The starting design is an antibody Fv modelled against galactoside O-acetyltransferase from Streptococcus, or possibly one domain of it.

Starting design: VH: EVQLVQSGAEVKKPGASVKVSCKASGYTYTNAIIHWVRQAPGQGLEWIGGIYQNRGDSFYRRKFQGRVTMTADTSTSTVYMELSSLRSEDTAVYYCARPRFTDDDSSYWGQGTLVTVSS VL: DVQVTQSPSSLSASVGDRVTITCRSSESINIYGAPIYFSWYLHKPGKAPQLLIYEDDKRASGVPDRFSGSGSGTDFTLTISSLQPEDFATYYCQQDLLKFWTFGQGTKVEIK

Target: MFNELGENVYIEPPLNANWGGHFYKIGNNVYINYNSTMVDDTRITIGSHTMIGPNVTLIAGTHPLETQLRKEGYQYNLPVSIGENSWLGANVTVLPGVTIGNNVVVGANSLVTKDIPDNTLVMGSPAKIVTKLD

In silico complex, binder last:
Amino acid sequence: MFNELGENVYIEPPLNANWGGHFYKIGNNVYINYNSTMVDDTRITIGSHTMIGPNVTLIAGTHPLETQLRKEGYQYNLPVSIGENSWLGANVTVLPGVTIGNNVVVGANSLVTKDIPDNTLVMGSPAKIVTKLD
Amino acid sequence: EVQLVQSGAEVKKPGASVKVSCKASGYTYTNAIIHWVRQAPGQGLEWIGGIYQNRGDSFYRRKFQGRVTMTADTSTSTVYMELSSLRSEDTAVYYCARPRFTDDDSSYWGQGTLVTVSS
Amino acid sequence: DVQVTQSPSSLSASVGDRVTITCRSSESINIYGAPIYFSWYLHKPGKAPQLLIYEDDKRASGVPDRFSGSGSGTDFTLTISSLQPEDFATYYCQQDLLKFWTFGQGTKVEIK
Repeated sequence: MFNELGENVYIEPPLNANWGGHFYKIGNNVYINYNSTMVDDTRITIGSHTMIGPNVTLIAGTHPLETQLRKEGYQYNLPVSIGENSWLGANVTVLPGVTIGNNVVVGANSLVTKDIPDNTLVMGSPAKIVTKLD
Repeated sequence: EVQLVQSGAEVKKPGASVKVSCKASGYTYTNAIIHWVRQAPGQGLEWIGGIYQNRGDSFYRRKFQGRVTMTADTSTSTVYMELSSLRSEDTAVYYCARPRFTDDDSSYWGQGTLVTVSS
Repeated sequence: DVQVTQSPSSLSASVGDRVTITCRSSESINIYGAPIYFSWYLHKPGKAPQLLIYEDDKRASGVPDRFSGSGSGTDFTLTISSLQPEDFATYYCQQDLLKFWTFGQGTKVEIK
């Protein structure tokens, strides 16, 4: 269930979400392709005019690698956001706490482990800047 | 050029709060983070937390959860770190830092702000 | 919290010596398969920390090639191949795990 949903949002089923987060925000004119997964233990935000490719995974929650903390049930919930007019290619995975800027293109099969600056094309696992965009 | 300029030294009593500012310039990233790190006398560097300077989303080391609040003023490109319920062990030099972005090979640090907590 | 153990806590050395500093993290990789990246900083009294090495083994802008980093799994090493007078300082390793930073305790490199 989305917390805030703009106009002209199109989501191709299925959409796989655990719906644990309280702050799904999707702007206007957003397209989300088939079989996307949102691990939404906290906010996931998608800016207006952004296109999400098929099989994209956005992850807003994780657990400590420290054995004792994991046994105690500790969880890190770090928001994920994607800016305006961005495009995530097929099979992109975005790690917890990552913010992708405005006018960003992420090549297919990329693993986004760090924040991505505005106006860039990135690719790879881990994703690296390929070039600037206008 | 990238610069982080911090507010001046502070002297506080135990139980008070302190708010340190960090004004960032020389870049236009909409999703940049400013981290806060401190060093107490005779101690090593200790991370406190970070904040997205344009969105205001913040995240804190567990030790500081409940005592630290970070805020951002996008109109002045300034972030703030406020530490409450001060104790003598909070005496330290406090730094703000912008980590390396994927498109450069440098990180940038403020000049440091000495906060002294004494009765 | 992630623990990062740095050793030694201090060392004495002469100009020209090879210096090795190590850090060990309590975690080997993050759960999503991305590597855990380490950085190394140089810190002198009265100055802000200066980035030396990022992503385990990449030198930051302007850092001389006598500084090198290496590591695998949870063990990371900073090497100064031939210590210079300006290298007497305190060195910190730093782990970045999903925006959460952890510093080692520091290694003070002193002139013998």

Numbering runs sequentially along each chain, and binder residues are marked heavy or light. The heavy loops sit around target Thr99, Ile116 to Asp118, and Ile129. The light chain covers target Leu65, Leu78 and Leu95, and forms salt bridges with target Asp115 and Lys128. Every structure and outcome here is a computed view of the interface, not a laboratory measurement. Each design is made from the current lead, initially the start, and compared with it.

What follows from changing heavy Asp57 to Glu and light Lys99 to Arg? The aspartate has no steady partner, while the lysine pairs with target Asp115 and hydrogen-bonds to the backbone of target Gly97.

The result is a predicted loss, with no reliable placement on the target. Both charges are preserved, so side-chain size or shape may be responsible.

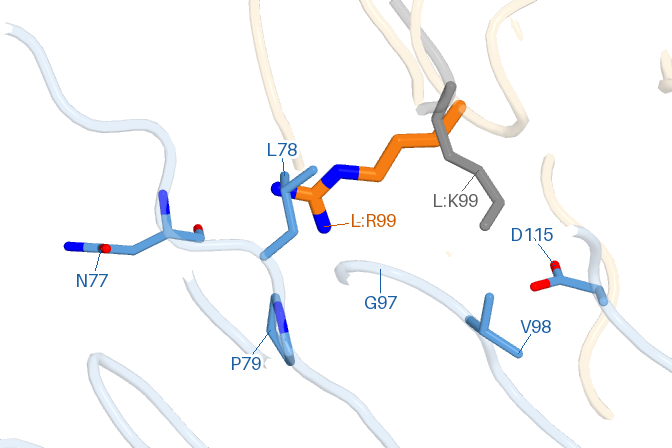
Light Lys99 to Arg is overlaid on the earlier pose, old side chain gray and new orange, with target residues including Gly97 and Asp115 in blue. In every panel, a dashed line is a polar contact in that particular model; some don't hold up in repeat predictions, and the text doesn't count them.

Heavy Tyr52 bonds to the backbone of target Gly97 and rests on target Thr99, while light Tyr32 lies against target Ile59, Leu95 and Pro96. How do heavy Tyr52 to Gly and light Tyr32 to His fare?

This design underperforms in silico, and its pose is uncertain. Removing one ring and making the other smaller and more polar probably sacrifices packing.

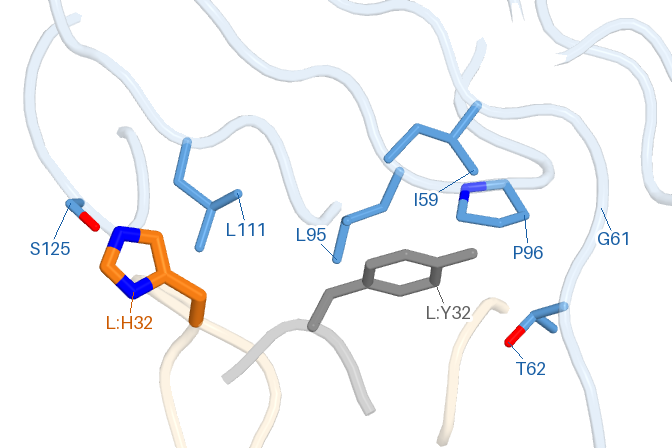
Light Tyr32 to His is overlaid on the earlier pose beside target Ile59, Leu95 and Pro96.

What about heavy Thr30 to Asn with heavy Asp103 to Ile? The threonine hydrogen-bonds to target Asp118, and the aspartate touches target Ile129.

Together they bring a predicted loss. Isoleucine might seem a natural neighbour for target Ile129, but without a dependable pose, contacts cannot explain the result.

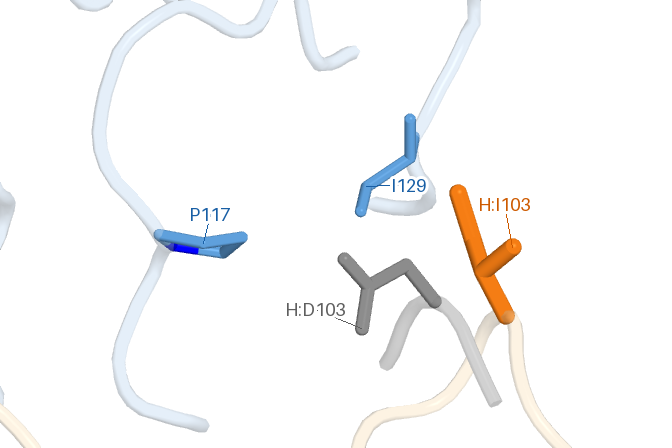
Heavy Asp103 to Ile is overlaid on the earlier pose near target Pro117 and Ile129.

Heavy Asn31 bonds to the target backbone at Thr99 and Ile116, and light Lys99 holds target Gly97 and Asp115. What comes of heavy Asn31 to Leu and light Lys99 to Tyr?

The pair underperforms in silico, leaving the placement unresolved. Leucine's side chain cannot hydrogen-bond and tyrosine has no positive charge, so lost polar pairing is a plausible cause.

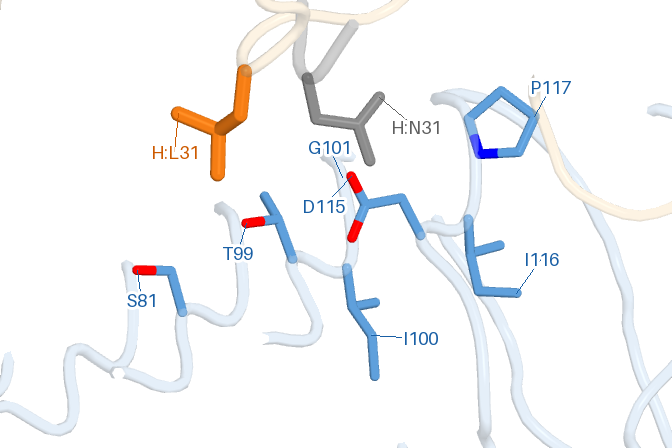
Heavy Asn31 to Leu appears beside target Thr99 and Ile116.

How does heavy Tyr52 to Phe do alongside light Ile29 to Ser? The tyrosine bonds to target Gly97, whereas the isoleucine only grazes target Leu65.

It is a predicted loss, and the start remains the current lead. No trustworthy pose emerges. The missing hydroxyl could matter, as could weaker internal support for CDR-L1.

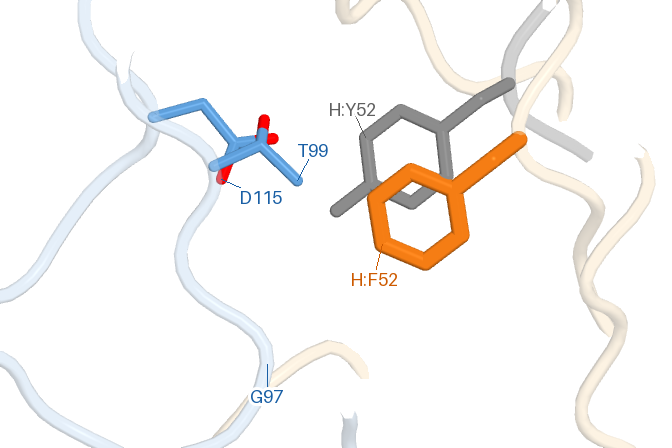
Heavy Tyr52 to Phe is shown with target Gly97, Thr99 and Asp115.

Heavy Ile33 brushes target Asp115, and heavy Thr102 in CDR-H3 leans on target Ile129. What happens with heavy Ile33 to Thr and heavy Thr102 to Val?

A predicted gain makes this the current lead, carrying both replacements forward. Heavy Thr33 still makes little contact. Heavy Val102 nestles against target Ile116, Lys128 and Ile129, and its backbone bonds to that of target Asp115. Exchanging a hydroxyl for a methyl probably suits these nonpolar surfaces, though neither replacement is tested alone.

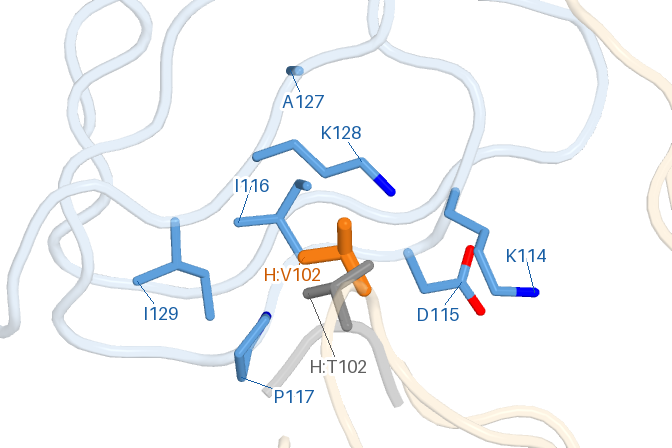
Heavy Thr102 to Val sits among target Asp115, Ile116, Lys128 and Ile129.

What do heavy Tyr52 to His and light Phe100 to Trp do? The tyrosine now bonds to the target backbone at Pro79 and Gly97, and the phenylalanine meets target Leu78.

In silico, the design underperforms. Heavy His52 still touches target Pro79 and Thr99 but lacks the hydrogen bonds, perhaps because it is shorter. Light Trp100 lies on target Tyr76 instead. Either shift could contribute.

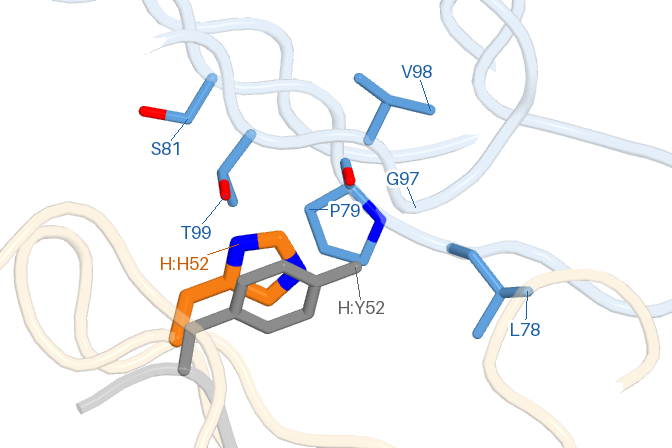
Heavy Tyr52 to His is drawn with target Pro79, Gly97 and Thr99.

Heavy Phe101 covers target Asp115 to Pro117, and light Tyr32 now supplements its packing with a bond to the backbone of target Gly61. Where do heavy Phe101 to Leu and light Tyr32 to Phe rank?

They come out about level in silico, and neither is kept. Light Phe32 retains the packing, suggesting that the ring matters more than the hydroxyl. Heavy Leu101 makes only glancing contact, possibly offset by heavy Tyr29 reaching target Thr99.

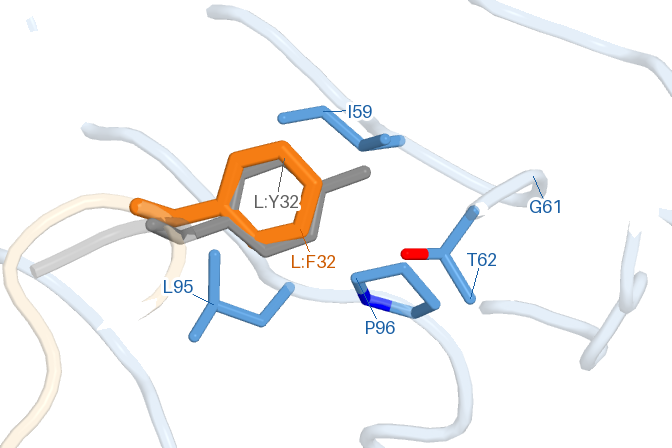
Light Tyr32 to Phe faces target Ile59, Gly61, Thr62, Leu95 and Pro96.

What results from heavy Tyr52 to Leu with heavy Pro99 to Asn? The tyrosine engages target Pro79, Gly97 and Thr99, while the proline has no lasting target contact.

This design outperforms the current lead in silico and takes its place. Heavy Asn99 hydrogen-bonds to target Asp115, and light Pro35 and Tyr37 pick up target Pro126 and Lys114, respectively. Heavy Leu52 keeps only its packing against target Thr99, so the benefit may come from the new bond or a CDR-H3 freed of proline.

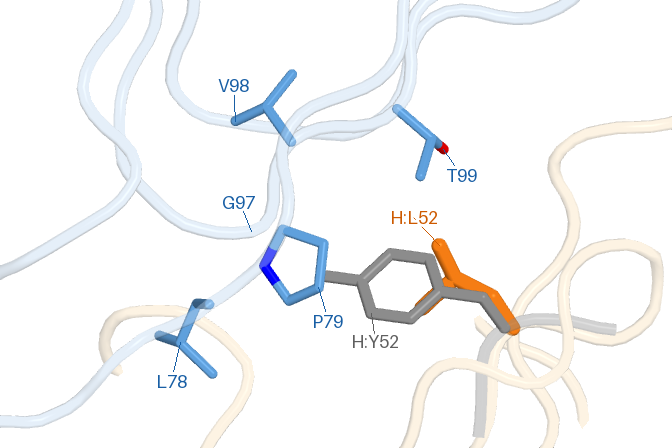
Heavy Tyr52 to Leu is seen near target Pro79, Gly97 and Thr99.

Heavy Asn99 bonds to target Asp115, and heavy Asp103 now pairs with target Lys128 and bonds to the backbone of target Ile129. How do heavy Asn99 to Arg and heavy Asp103 to Glu compare?

The outcome is a predicted loss. Heavy Arg99 forms a salt bridge with target Asp115, but heavy Glu103 merely rests against target Lys128, which heavy Val102 no longer covers. The longer side chains may disturb the loop's fit.

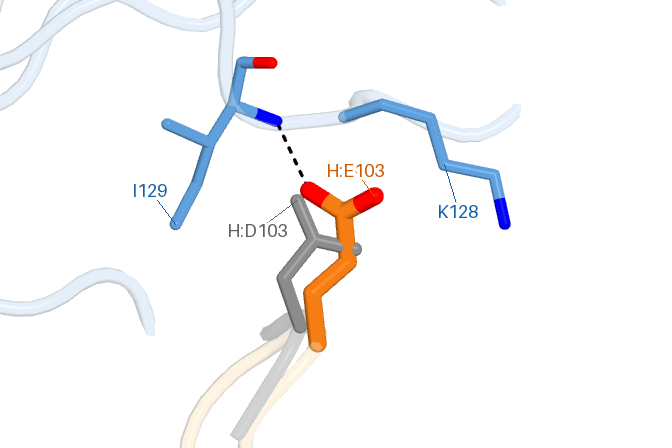
Heavy Asp103 to Glu lies beside target Lys128 and Ile129.

What is the effect of heavy Asp57 to Ser and heavy Phe101 to Val? The aspartate now forms a salt bridge with target Arg43 and touches target Pro79, while the phenylalanine spans target Asp115 to Pro117.

The predicted loss is large. Heavy Ser57 gives up the salt bridge, heavy Val101 misses target Ile116, and heavy Asn31 loses its bonds to the target backbone. Shrinking side chains in two loops at once may loosen the heavy chain's seating.

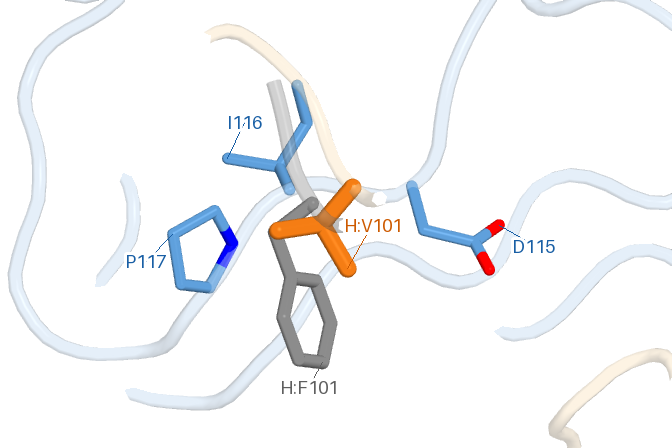
Heavy Phe101 to Val is shown against target Asp115, Ile116 and Pro117.

With heavy Asp57 paired to target Arg43 and heavy Asn99 bonded to target Asp115, what do heavy Asp57 to Tyr and heavy Asn99 to Gly bring?

Little changes in the predicted standing, so the current lead stays. Heavy Tyr57 touches target Pro79 and bonds to the backbone of target Asn77, while heavy Gly99 has no steady partner. Apparently both former interactions are dispensable when other contacts compensate.

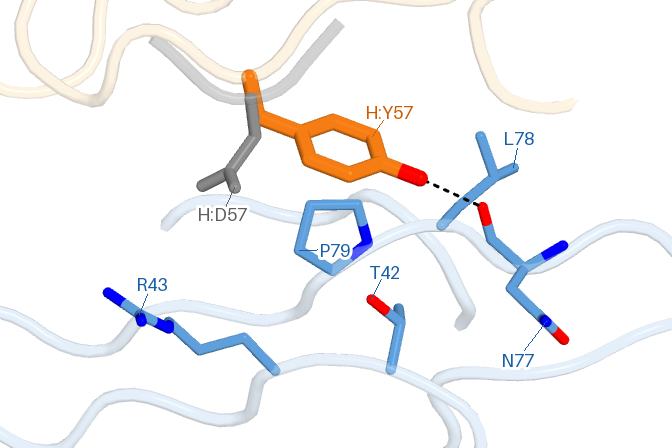
Heavy Asp57 to Tyr appears with target Arg43, Asn77 and Pro79.

Heavy Leu52 rests on target Thr99, and heavy Arg55 bonds to target Thr45 and touches target Ser81. How does the design respond to heavy Leu52 to Tyr and heavy Arg55 to Ser?

It shows a predicted gain and becomes the current lead. Heavy Tyr52 recovers its packing against target Pro79 and its bond to target Gly97, while heavy Ser55 only skims target Arg43. Light Asp96 gains a salt bridge with target Lys114, although heavy Asn31 loses hydrogen bonds. The restored tyrosine plausibly helps, but its share cannot be separated from the serine's.

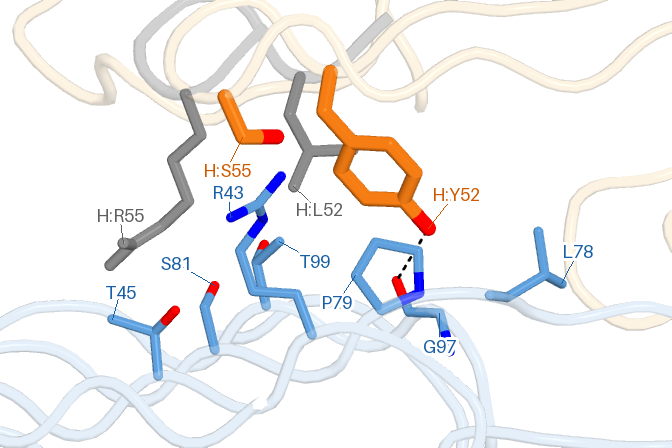
Heavy Leu52 to Tyr and heavy Arg55 to Ser are drawn with target Arg43, Thr45, Pro79, Gly97 and Thr99.

What follows from heavy Thr28 to Val and light Glu55 to Asp? The threonine scarcely reaches target Asp118, and the glutamate pairs with target Lys128.

The design roughly ties in silico and is not carried forward. Heavy Val28 makes no steady contact. Light Asp55 pairs with target Lys114 as well as Lys128, but light Asp96 loses its own bridge to target Lys114, so the changes may cancel.

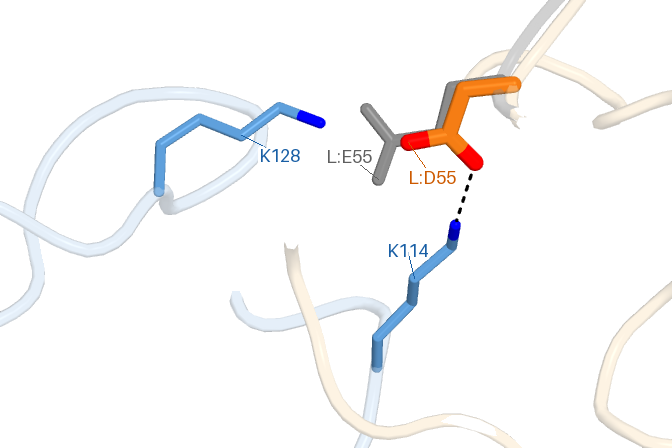
Light Glu55 to Asp is shown with target Lys114 and Lys128.

The best design of the series carries heavy Ile33 to Thr, Arg55 to Ser, Pro99 to Asn and Thr102 to Val, with heavy Tyr52 restored and the light chain unchanged. It far outperforms the start in silico, and its interface is confidently predicted.

Final design: VH: EVQLVQSGAEVKKPGASVKVSCKASGYTYTNATIHWVRQAPGQGLEWIGGIYQNSGDSFYRRKFQGRVTMTADTSTSTVYMELSSLRSEDTAVYYCARNRFVDDDSSYWGQGTLVTVSS VL: DVQVTQSPSSLSASVGDRVTITCRSSESINIYGAPIYFSWYLHKPGKAPQLLIYEDDKRASGVPDRFSGSGSGTDFTLTISSLQPEDFATYYCQQDLLKFWTFGQGTKVEIK

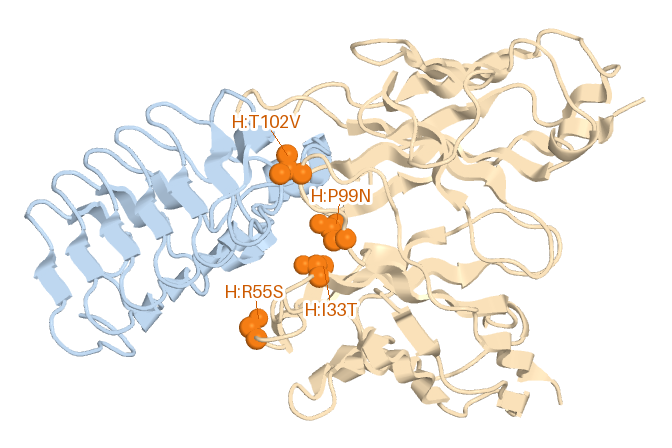
The final complex shows the target in pale blue and the binder in pale orange, with side chains that differ from the start as orange spheres.

On this largely loop-built site, the predictions favor a CDR-H3 fitted closely to target Asp115, Ile116 and Ile129. That means a sizeable nonpolar residue at heavy 101, valine at heavy 102 and aspartate at heavy 103 facing target Lys128. Asparagine suits heavy 99, though glycine is tolerated in one pairing. They also favor tyrosine or phenylalanine at light 32 over target Ile59, Leu95 and Pro96, and tyrosine at heavy 52 reaching target Gly97, although leucine can serve there. Around these, the best design matches charges: light Lys99 with target Asp115, heavy Asp57 with target Arg43, and light-chain acids with target Lys114 and Lys128.

Because the replacements come in pairs, the cautions are tentative. The predictions argue against replacing light Lys99, putting glycine, histidine or phenylalanine at heavy 52, lengthening heavy 99 and 103 together, and above all shrinking heavy 57 and 101 together.